# Designing a minibinder for a cytochrome P460 domain

How can a helical binder cover greasy side chains while satisfying the polar backbone beside them? That is the problem at this site on a bacterial cytochrome P460 domain-containing protein, where phenylalanine and leucine lie among glycines and charged residues. All structures and binding outcomes here are computed, not measured.

Target sequence: MIGALHRCSWSLTAALGVALLSACPADDTQDDGAEPDFPADYESSYVEVRNCRGSGDHDLNNIRILASPSALAPYQERVEPFPVDAVVLKEEYDFGDLTCSGPIKQWTVMRRLPDESAPETLDWAWQRVDLDRRVLDEDAPRCIGCHTGCGVGPDGYEWTCAVP

Starting binder, 90 residues: GLQKFIAEVRSLIEKIQKRLKAAGAGGRLRIIEKLAAKFEEIKDSGLSPEEKMAELRAIVVYMRQLLEEVLANLPDDEEFKELLAEVKNQ

Folding the sequences together gives this model.
Amino acid sequence: MIGALHRCSWSLTAALGVALLSACPADDTQDDGAEPDFPADYESSYVEVRNCRGSGDHDLNNIRILASPSALAPYQERVEPFPVDAVVLKEEYDFGDLTCSGPIKQWTVMRRLPDESAPETLDWAWQRVDLDRRVLDEDAPRCIGCHTGCGVGPDGYEWTCAVP
Amino acid sequence: GLQKFIAEVRSLIEKIQKRLKAAGAGGRLRIIEKLAAKFEEIKDSGLSPEEKMAELRAIVVYMRQLLEEVLANLPDDEEFKELLAEVKNQ
């Protein structure tokens, strides 16, 4: 597992670590744009939790919503909280793409943060990601402002505005 | 044809706006106002008549979805049921 090859190799946190640099790759990324909070091959493990249909608050785009494995039961059952790093991923499609079968226009992403760690972003990290997987913005006030209206209770469930 | 469908879609948007306003459904009212703006953009666009018909059908799909969501919360409201039936006939 040279894997360690580490993407880590130069990781920062491993005490035993490697890190040719203390300042492994993490240092090299400190001034770059953020990485997407979902893997490029997410379709192999994420599950659709909301079928394709329109969303007025997402510029009338047609939206599918997928949940990462740890987000699935919280999203569907609305009883247990989302664990840290659970992801709720929206695929956004053009207004006329009524079946979500054409090209994805962008992704909008929520990743769960620890409780009370970032109340100003509702304890979620928010991204908008383009088709080239470039993060276009993070924690945009528009995302947070709209989702503040969903509340924490079962109807909007922990700010996700979850509707099956 | 296209001009008749434009008139029918406009009429549905106006009826839905009026009913949502009367019902105090401000969040849904914002959505129908976005659809009204999209409708005007489609109507005034340089799209071919066939392309305009397809885009207007997408508006009808959005109106249906909006009304179904409203009725999930107000299942006995007869006016929204009638509007949904009108939208489904388009």

On the binder's helix 2, R30 forms a salt bridge with target D57, I31 and K34 meet target G56, and K34, L35 and K38 rest against target L60. On helix 3, A58, I59 and Y62 join K38 around target F95, A58 and V61 cover target L98, and Q65 reaches target R53 and G54. Swaps always refer to the binder, and each trial starts from the best design so far and is compared with it.

## Trial 1

Does E55L/Y62Q/F80L raise, lower or preserve binding?

Prediction: It raises it, and all three swaps stay. On helix 3, E55 only grazed target F95 and G96, whereas L55 lays a nonpolar side chain against the F95 ring. Q62 keeps tyrosine's packing and its hydrogen bond to the target L60 backbone, losing the one to target N61. Position 80, on helix 4, has no lasting contact. No swap can be credited alone.

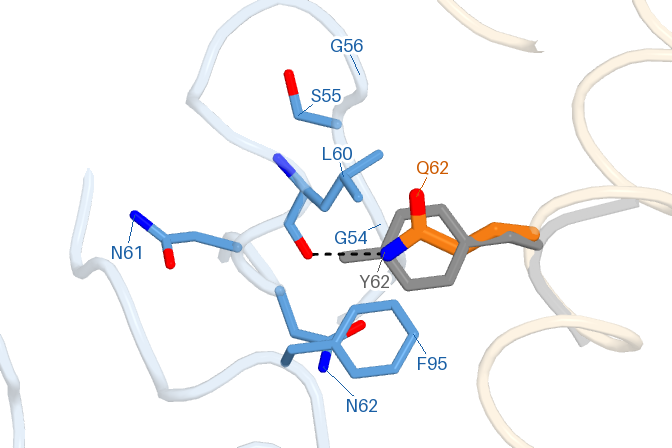
Y62Q, with the old side chain gray, the new one orange, and target residues including G54, L60 and F95 blue. Each close-up shows one of several predicted models, with close polar atoms joined by dashes; the text counts only contacts that most of the models share.

## Trial 2

True or false: L55V changes binding very little?

Prediction: False; binding deteriorates sharply, so L55 stays. Leucine rests against target F95, while valine hardly reaches it in this model. Valine is both shorter and less suited to a helix, and either property may contribute.

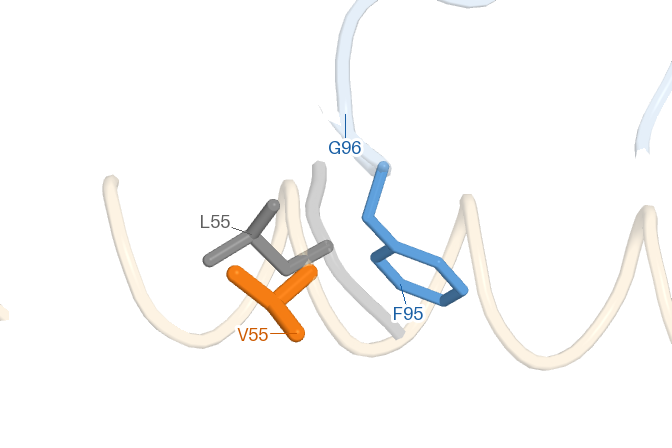
L55V beside target F95 and G96.

## Trial 3

Does I59A do anything to binding at all?

Prediction: Yes, it strengthens it, and A59 is kept. This helix 3 position goes from packing against target F95 to merely brushing it, so the contacts do not explain the gain. Perhaps isoleucine, which branches close to the backbone, fits awkwardly here.

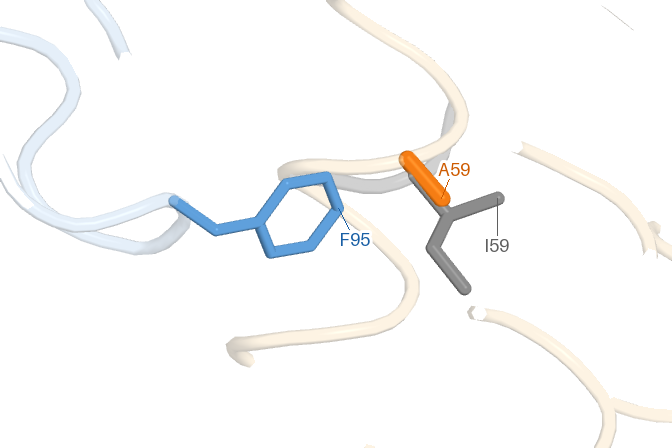
I59A beside target F95.

## Trial 4

Does L55V/Q62Y make this a better binder?

Prediction: No, a much worse one, and neither swap stays. Y62 adds contact with target S55, but its hydrogen bond goes to the backbone of target G56 instead of L60. Binder L35 also loses target L60. This time V55 packs against target F95, which L55 only grazed, so touching that ring is evidently not enough. Valine already fared badly alone, leaving tyrosine's share uncertain.

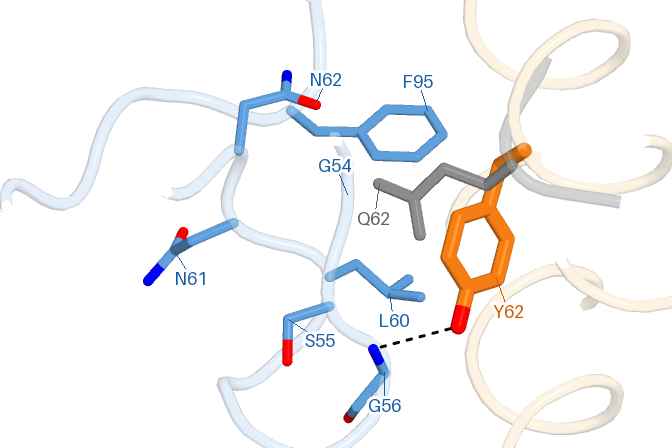
Q62Y among target G54, S55, G56, L60 and F95.

## Trial 5

Does K34F/L35A/A58D/Q65M raise, lower or preserve binding?

Prediction: It lowers it greatly, with no reliable bound structure, and the swaps are dropped. Previously, K34 and Q65 hydrogen-bonded to target backbone, L35 covered target L60, and A58 sat against target F95 and L98. Lost hydrogen bonds, reduced packing and a charge on a greasy patch are all plausible causes.

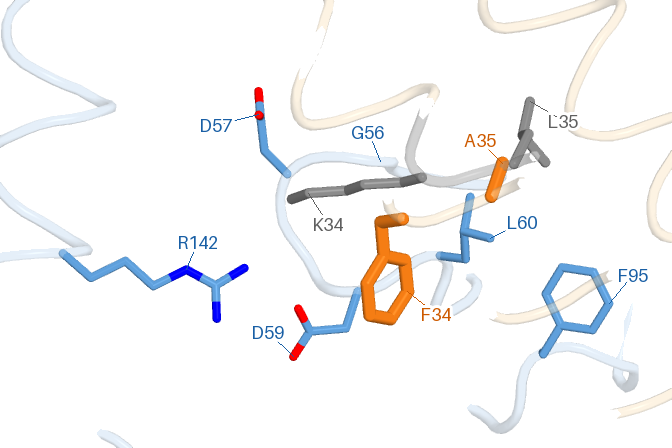
K34F and L35A near target G56, L60, F95 and R142.

## Trial 6

True or false: I42F/V61E leaves binding nearly unchanged?

Prediction: False; binding deteriorates, and both swaps are discarded. Position 42 on helix 2 only skims target F95 with either side chain. E61 gives up valine's contact with target L98, and binder Q62 stops packing against target G54. A new salt bridge from binder R28 to target D57 apparently cannot make up for the lost packing.

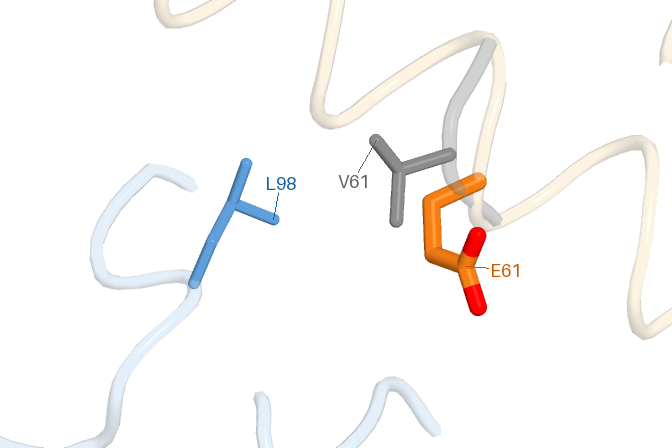
V61E beside target L98.

## Trial 7

Does R28S/I31T have any effect on binding?

Prediction: Yes, it strengthens it, and both helix 2 swaps carry forward. Position 28 has no stable target contact before or after, and T31 lies against target G56 as isoleucine did. A smaller, more polar side chain may suit this loop, but the contacts show no clear cause and neither swap is tested alone.

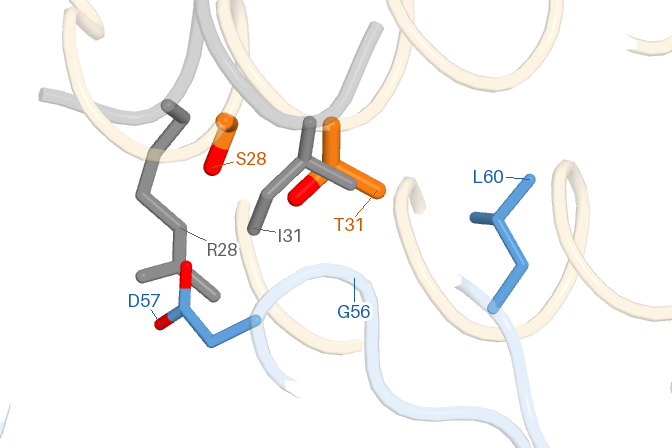
I31T and R28S with target G56, D57 and L60.

## Trial 8

Does I16T make this a better binder?

Prediction: No, it is about the same, and I16 stays. Neither side chain engages the target from this helix 1 position, which may be why the added polarity matters so little.

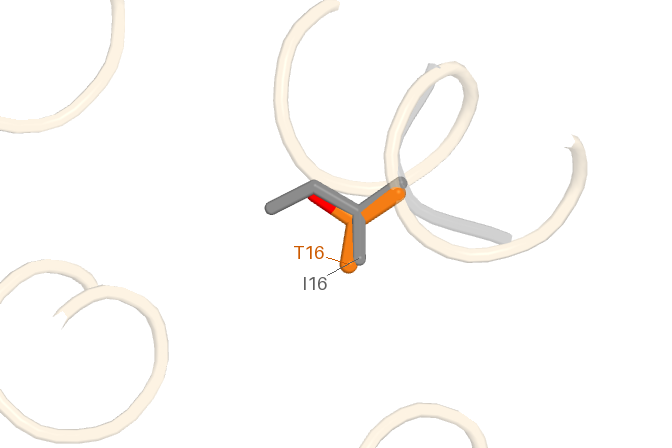
I16T, with no target residue near enough to draw.

## Trial 9

Does K38W/Q65F raise, lower or preserve binding?

Prediction: It lowers it steeply, and the pair is dropped. The variant cannot be placed on the target with confidence. K38 had lain across target L60 and F95, while Q65 met target R53 and hydrogen-bonded to the G54 backbone. The bulky rings may crowd these spots, and phenylalanine's side chain cannot supply that bond.

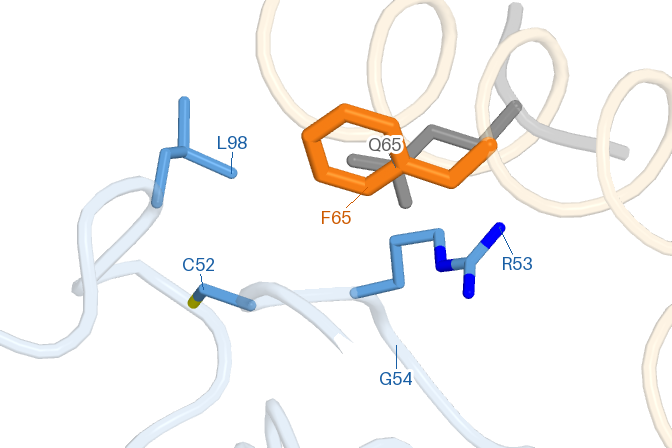
Q65F with target C52, R53, G54 and L98.

## Trial 10

True or false: E82S changes binding very little?

Prediction: True, and E82 remains. Neither glutamate nor serine holds a target contact from this spot on helix 4, so the charge seems unimportant to the interface.

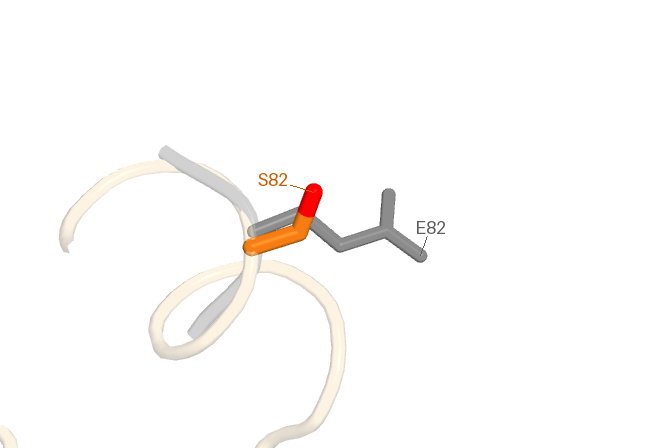
E82S, with no target residue close enough to show.

## Trial 11

Does R30I/K34F/L55F/Q65E do anything to binding?

Prediction: Yes, it weakens it severely, leaving no dependable model of the complex. Nothing is kept. Isoleucine cannot replace R30's salt bridge with target D57. Rings take over from K34, which met target G56 and L60, and from L55, which met target F95. Glutamate lacks the amide hydrogens that Q65 probably offers target G54. Any of these could contribute.

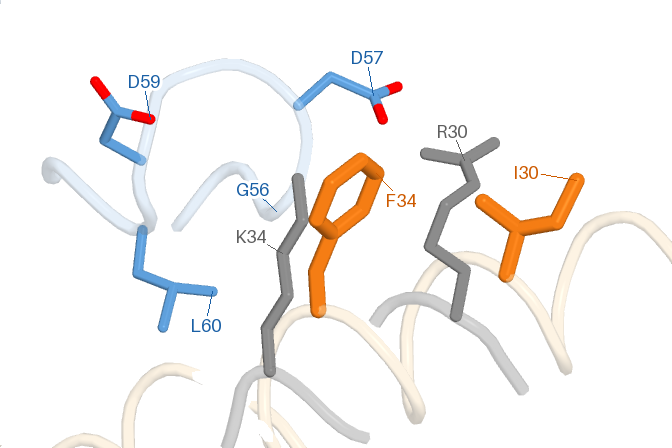
K34F and R30I with target G56, D57, D59 and L60.

## Trial 12

Does L35D/L55K improve this binder?

Prediction: No, it makes it far worse, and both leucines stay. L35 had covered target L60 and F95, with L55 also against F95, but the variant finds no convincing placement. Burying charges against nonpolar groups means stripping away their water with little in return, a likely explanation here.

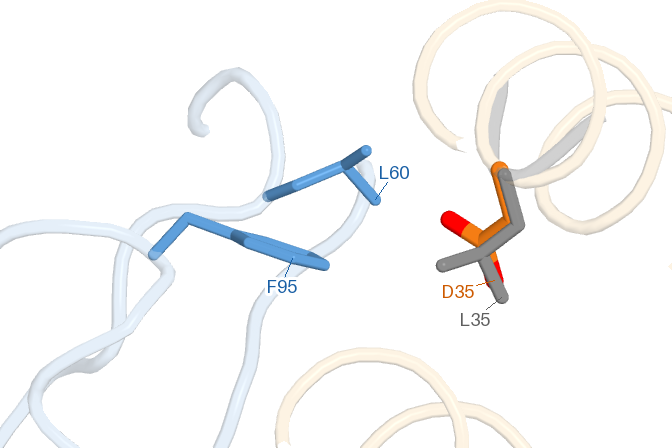
L35D, overlaid on the earlier design's pose, with target L60 and F95.

## Trial 13

Does Q65Y raise, lower or preserve binding?

Prediction: It lowers it greatly, so Q65 stays. Tyrosine lies against target R53 and G54 but loses glutamine's hydrogen bond to the G54 backbone. One helical turn away, binder Q62 stops packing against target G54 and L60. The ring seems both to remove a polar anchor and to disturb its neighbor.

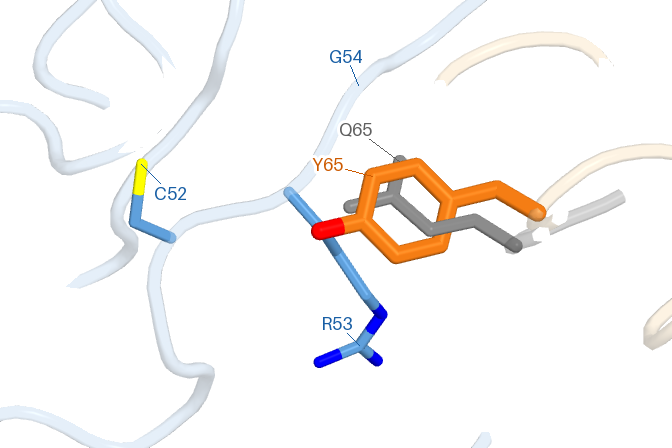
Q65Y beside target C52, R53 and G54.

## Trial 14

True or false: E8R/R57H/A59L/Q62H makes little difference to binding?

Prediction: False; binding improves, and all four swaps are kept. H62 gives up glutamine's contacts with target G54 and L60, instead hydrogen-bonding to target N62 and the F95 backbone while still packing against F95. L59 restores the packing on that residue that alanine lacked, without isoleucine's branch near the backbone. H57 only brushes target L98, and position 8 on helix 1 remains out of steady contact. Positions 59 and 62 look the likeliest contributors, though neither is isolated.

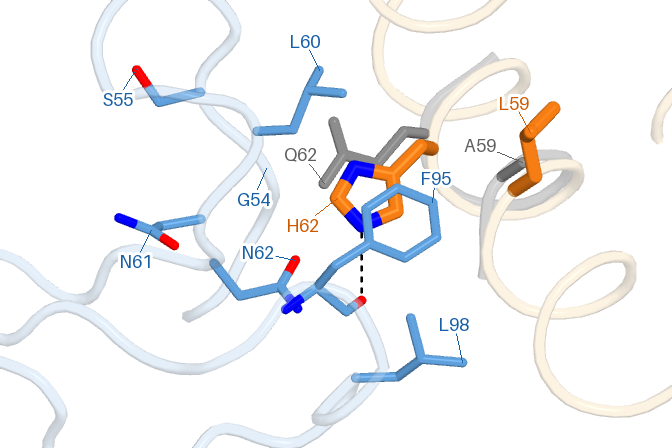
Q62H and A59L among target G54, L60, N62, F95 and L98.

## Trial 15

Does K34R affect binding at all?

Prediction: Not really, it is neutral, and K34 stays. Arginine keeps the hydrogen bond to the target G56 backbone and the contact with target L60. It adds packing on target G56 and a salt bridge with target D57, and no longer sits near the like charge of target R142. These apparent gains bring no clear benefit, perhaps because water competes for surface charges.

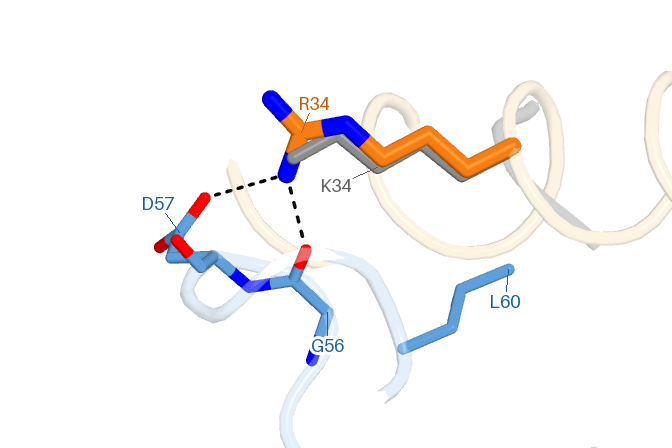
K34R with target G56, D57 and L60.

## Trial 16

Does Q65L make this a better binder?

Prediction: No, a worse one, so Q65 is retained. Leucine still leans on target R53 but cannot hydrogen-bond to the target G54 backbone. Because it is close to glutamine in size, this points to the bond itself more cleanly than the tyrosine swap does.

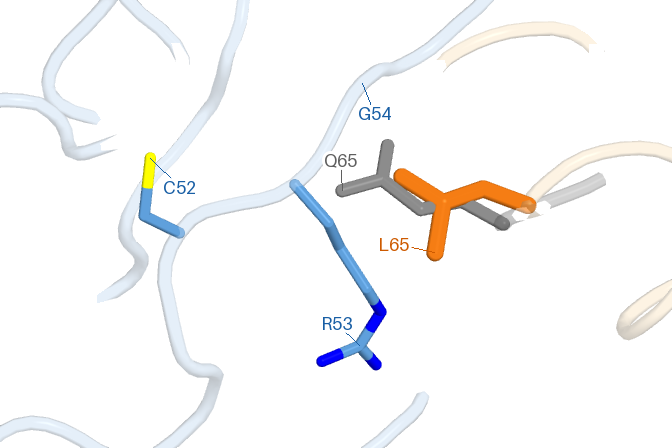
Q65L beside target C52, R53 and G54.

## Trial 17

Does H62F raise, lower or preserve binding?

Prediction: It lowers it, and H62 stays. Phenylalanine spreads over target G54, S55, G56, L60 and F95 but forfeits the hydrogen bonds to target N62 and the F95 backbone. Histidine's ring nitrogens appear to be worth more here than broader nonpolar contact.

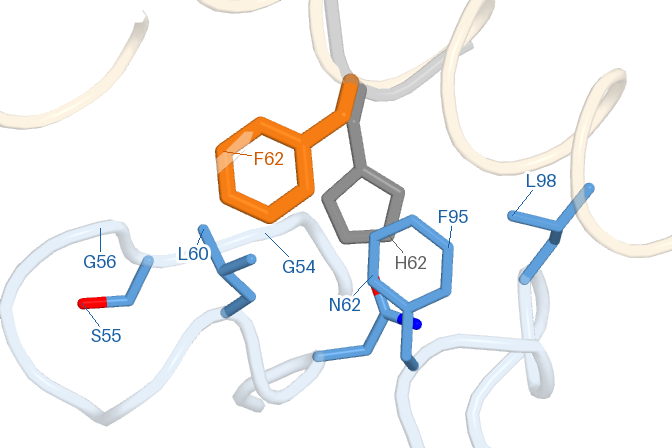
H62F among target G54, G56, L60, N62 and F95.

## Trial 18

True or false: L35F changes binding very little?

Prediction: False; binding deteriorates, and L35 is kept. Leucine touches both target L60 and F95, whereas phenylalanine meets only L60. Binder R30 also loses its salt bridge with target D57, suggesting that the larger ring alters how helix 2 sits.

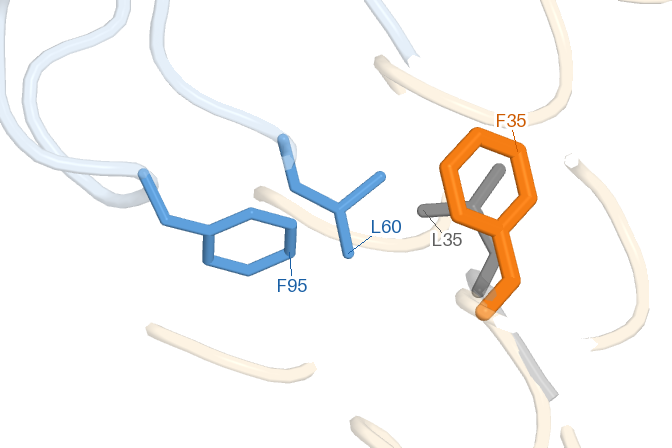
L35F beside target L60 and F95.

## What this target wants

The best design overall comes from trial 14. It is predicted to bind far better than the start, with a confidently modelled interface, and carries E8R/R28S/I31T/E55L/R57H/I59L/Y62H/F80L.

Final sequence: GLQKFIARVRSLIEKIQKRLKAAGAGGSLRTIEKLAAKFEEIKDSGLSPEEKMALLHALVVHMRQLLEEVLANLPDDEELKELLAEVKNQ

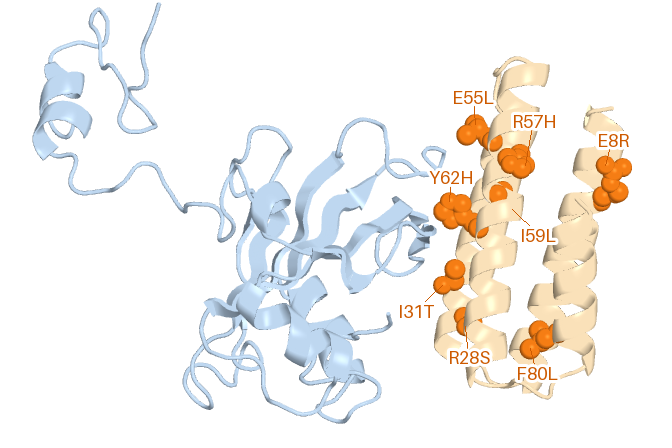
The final complex, with the target pale blue, the binder pale orange, and side chains that differ from the start as orange spheres.

The predictions favor aliphatic cover for target L60, F95 and L98, supplied by binder L35, A58, L59 and V61 and the carbon chains of K34 and K38. At binder position 55, leucine does better than valine. At 59, alanine beats isoleucine, while leucine succeeds as part of a group.

Around that patch, they favor polar side chains that find partners: H62 for target N62 and the F95 backbone, and Q65 for the target G54 backbone. Single swaps support both choices. Lysine or arginine serves at binder position 34, which bonds to the target G56 backbone. T31 also rests on that glycine and R30 pairs with target D57, though neither is tested alone.

The predictions argue against phenylalanine at binder positions 35 and 62, and against trading away the amide at 65. Less certainly, since the swaps came in groups, they disfavor new charges at 35, 55, 58 and 61 and bulky rings at 34 and 38. Overall, they favor covering the greasy patch with modestly sized side chains while keeping the neighboring hydrogen bonds.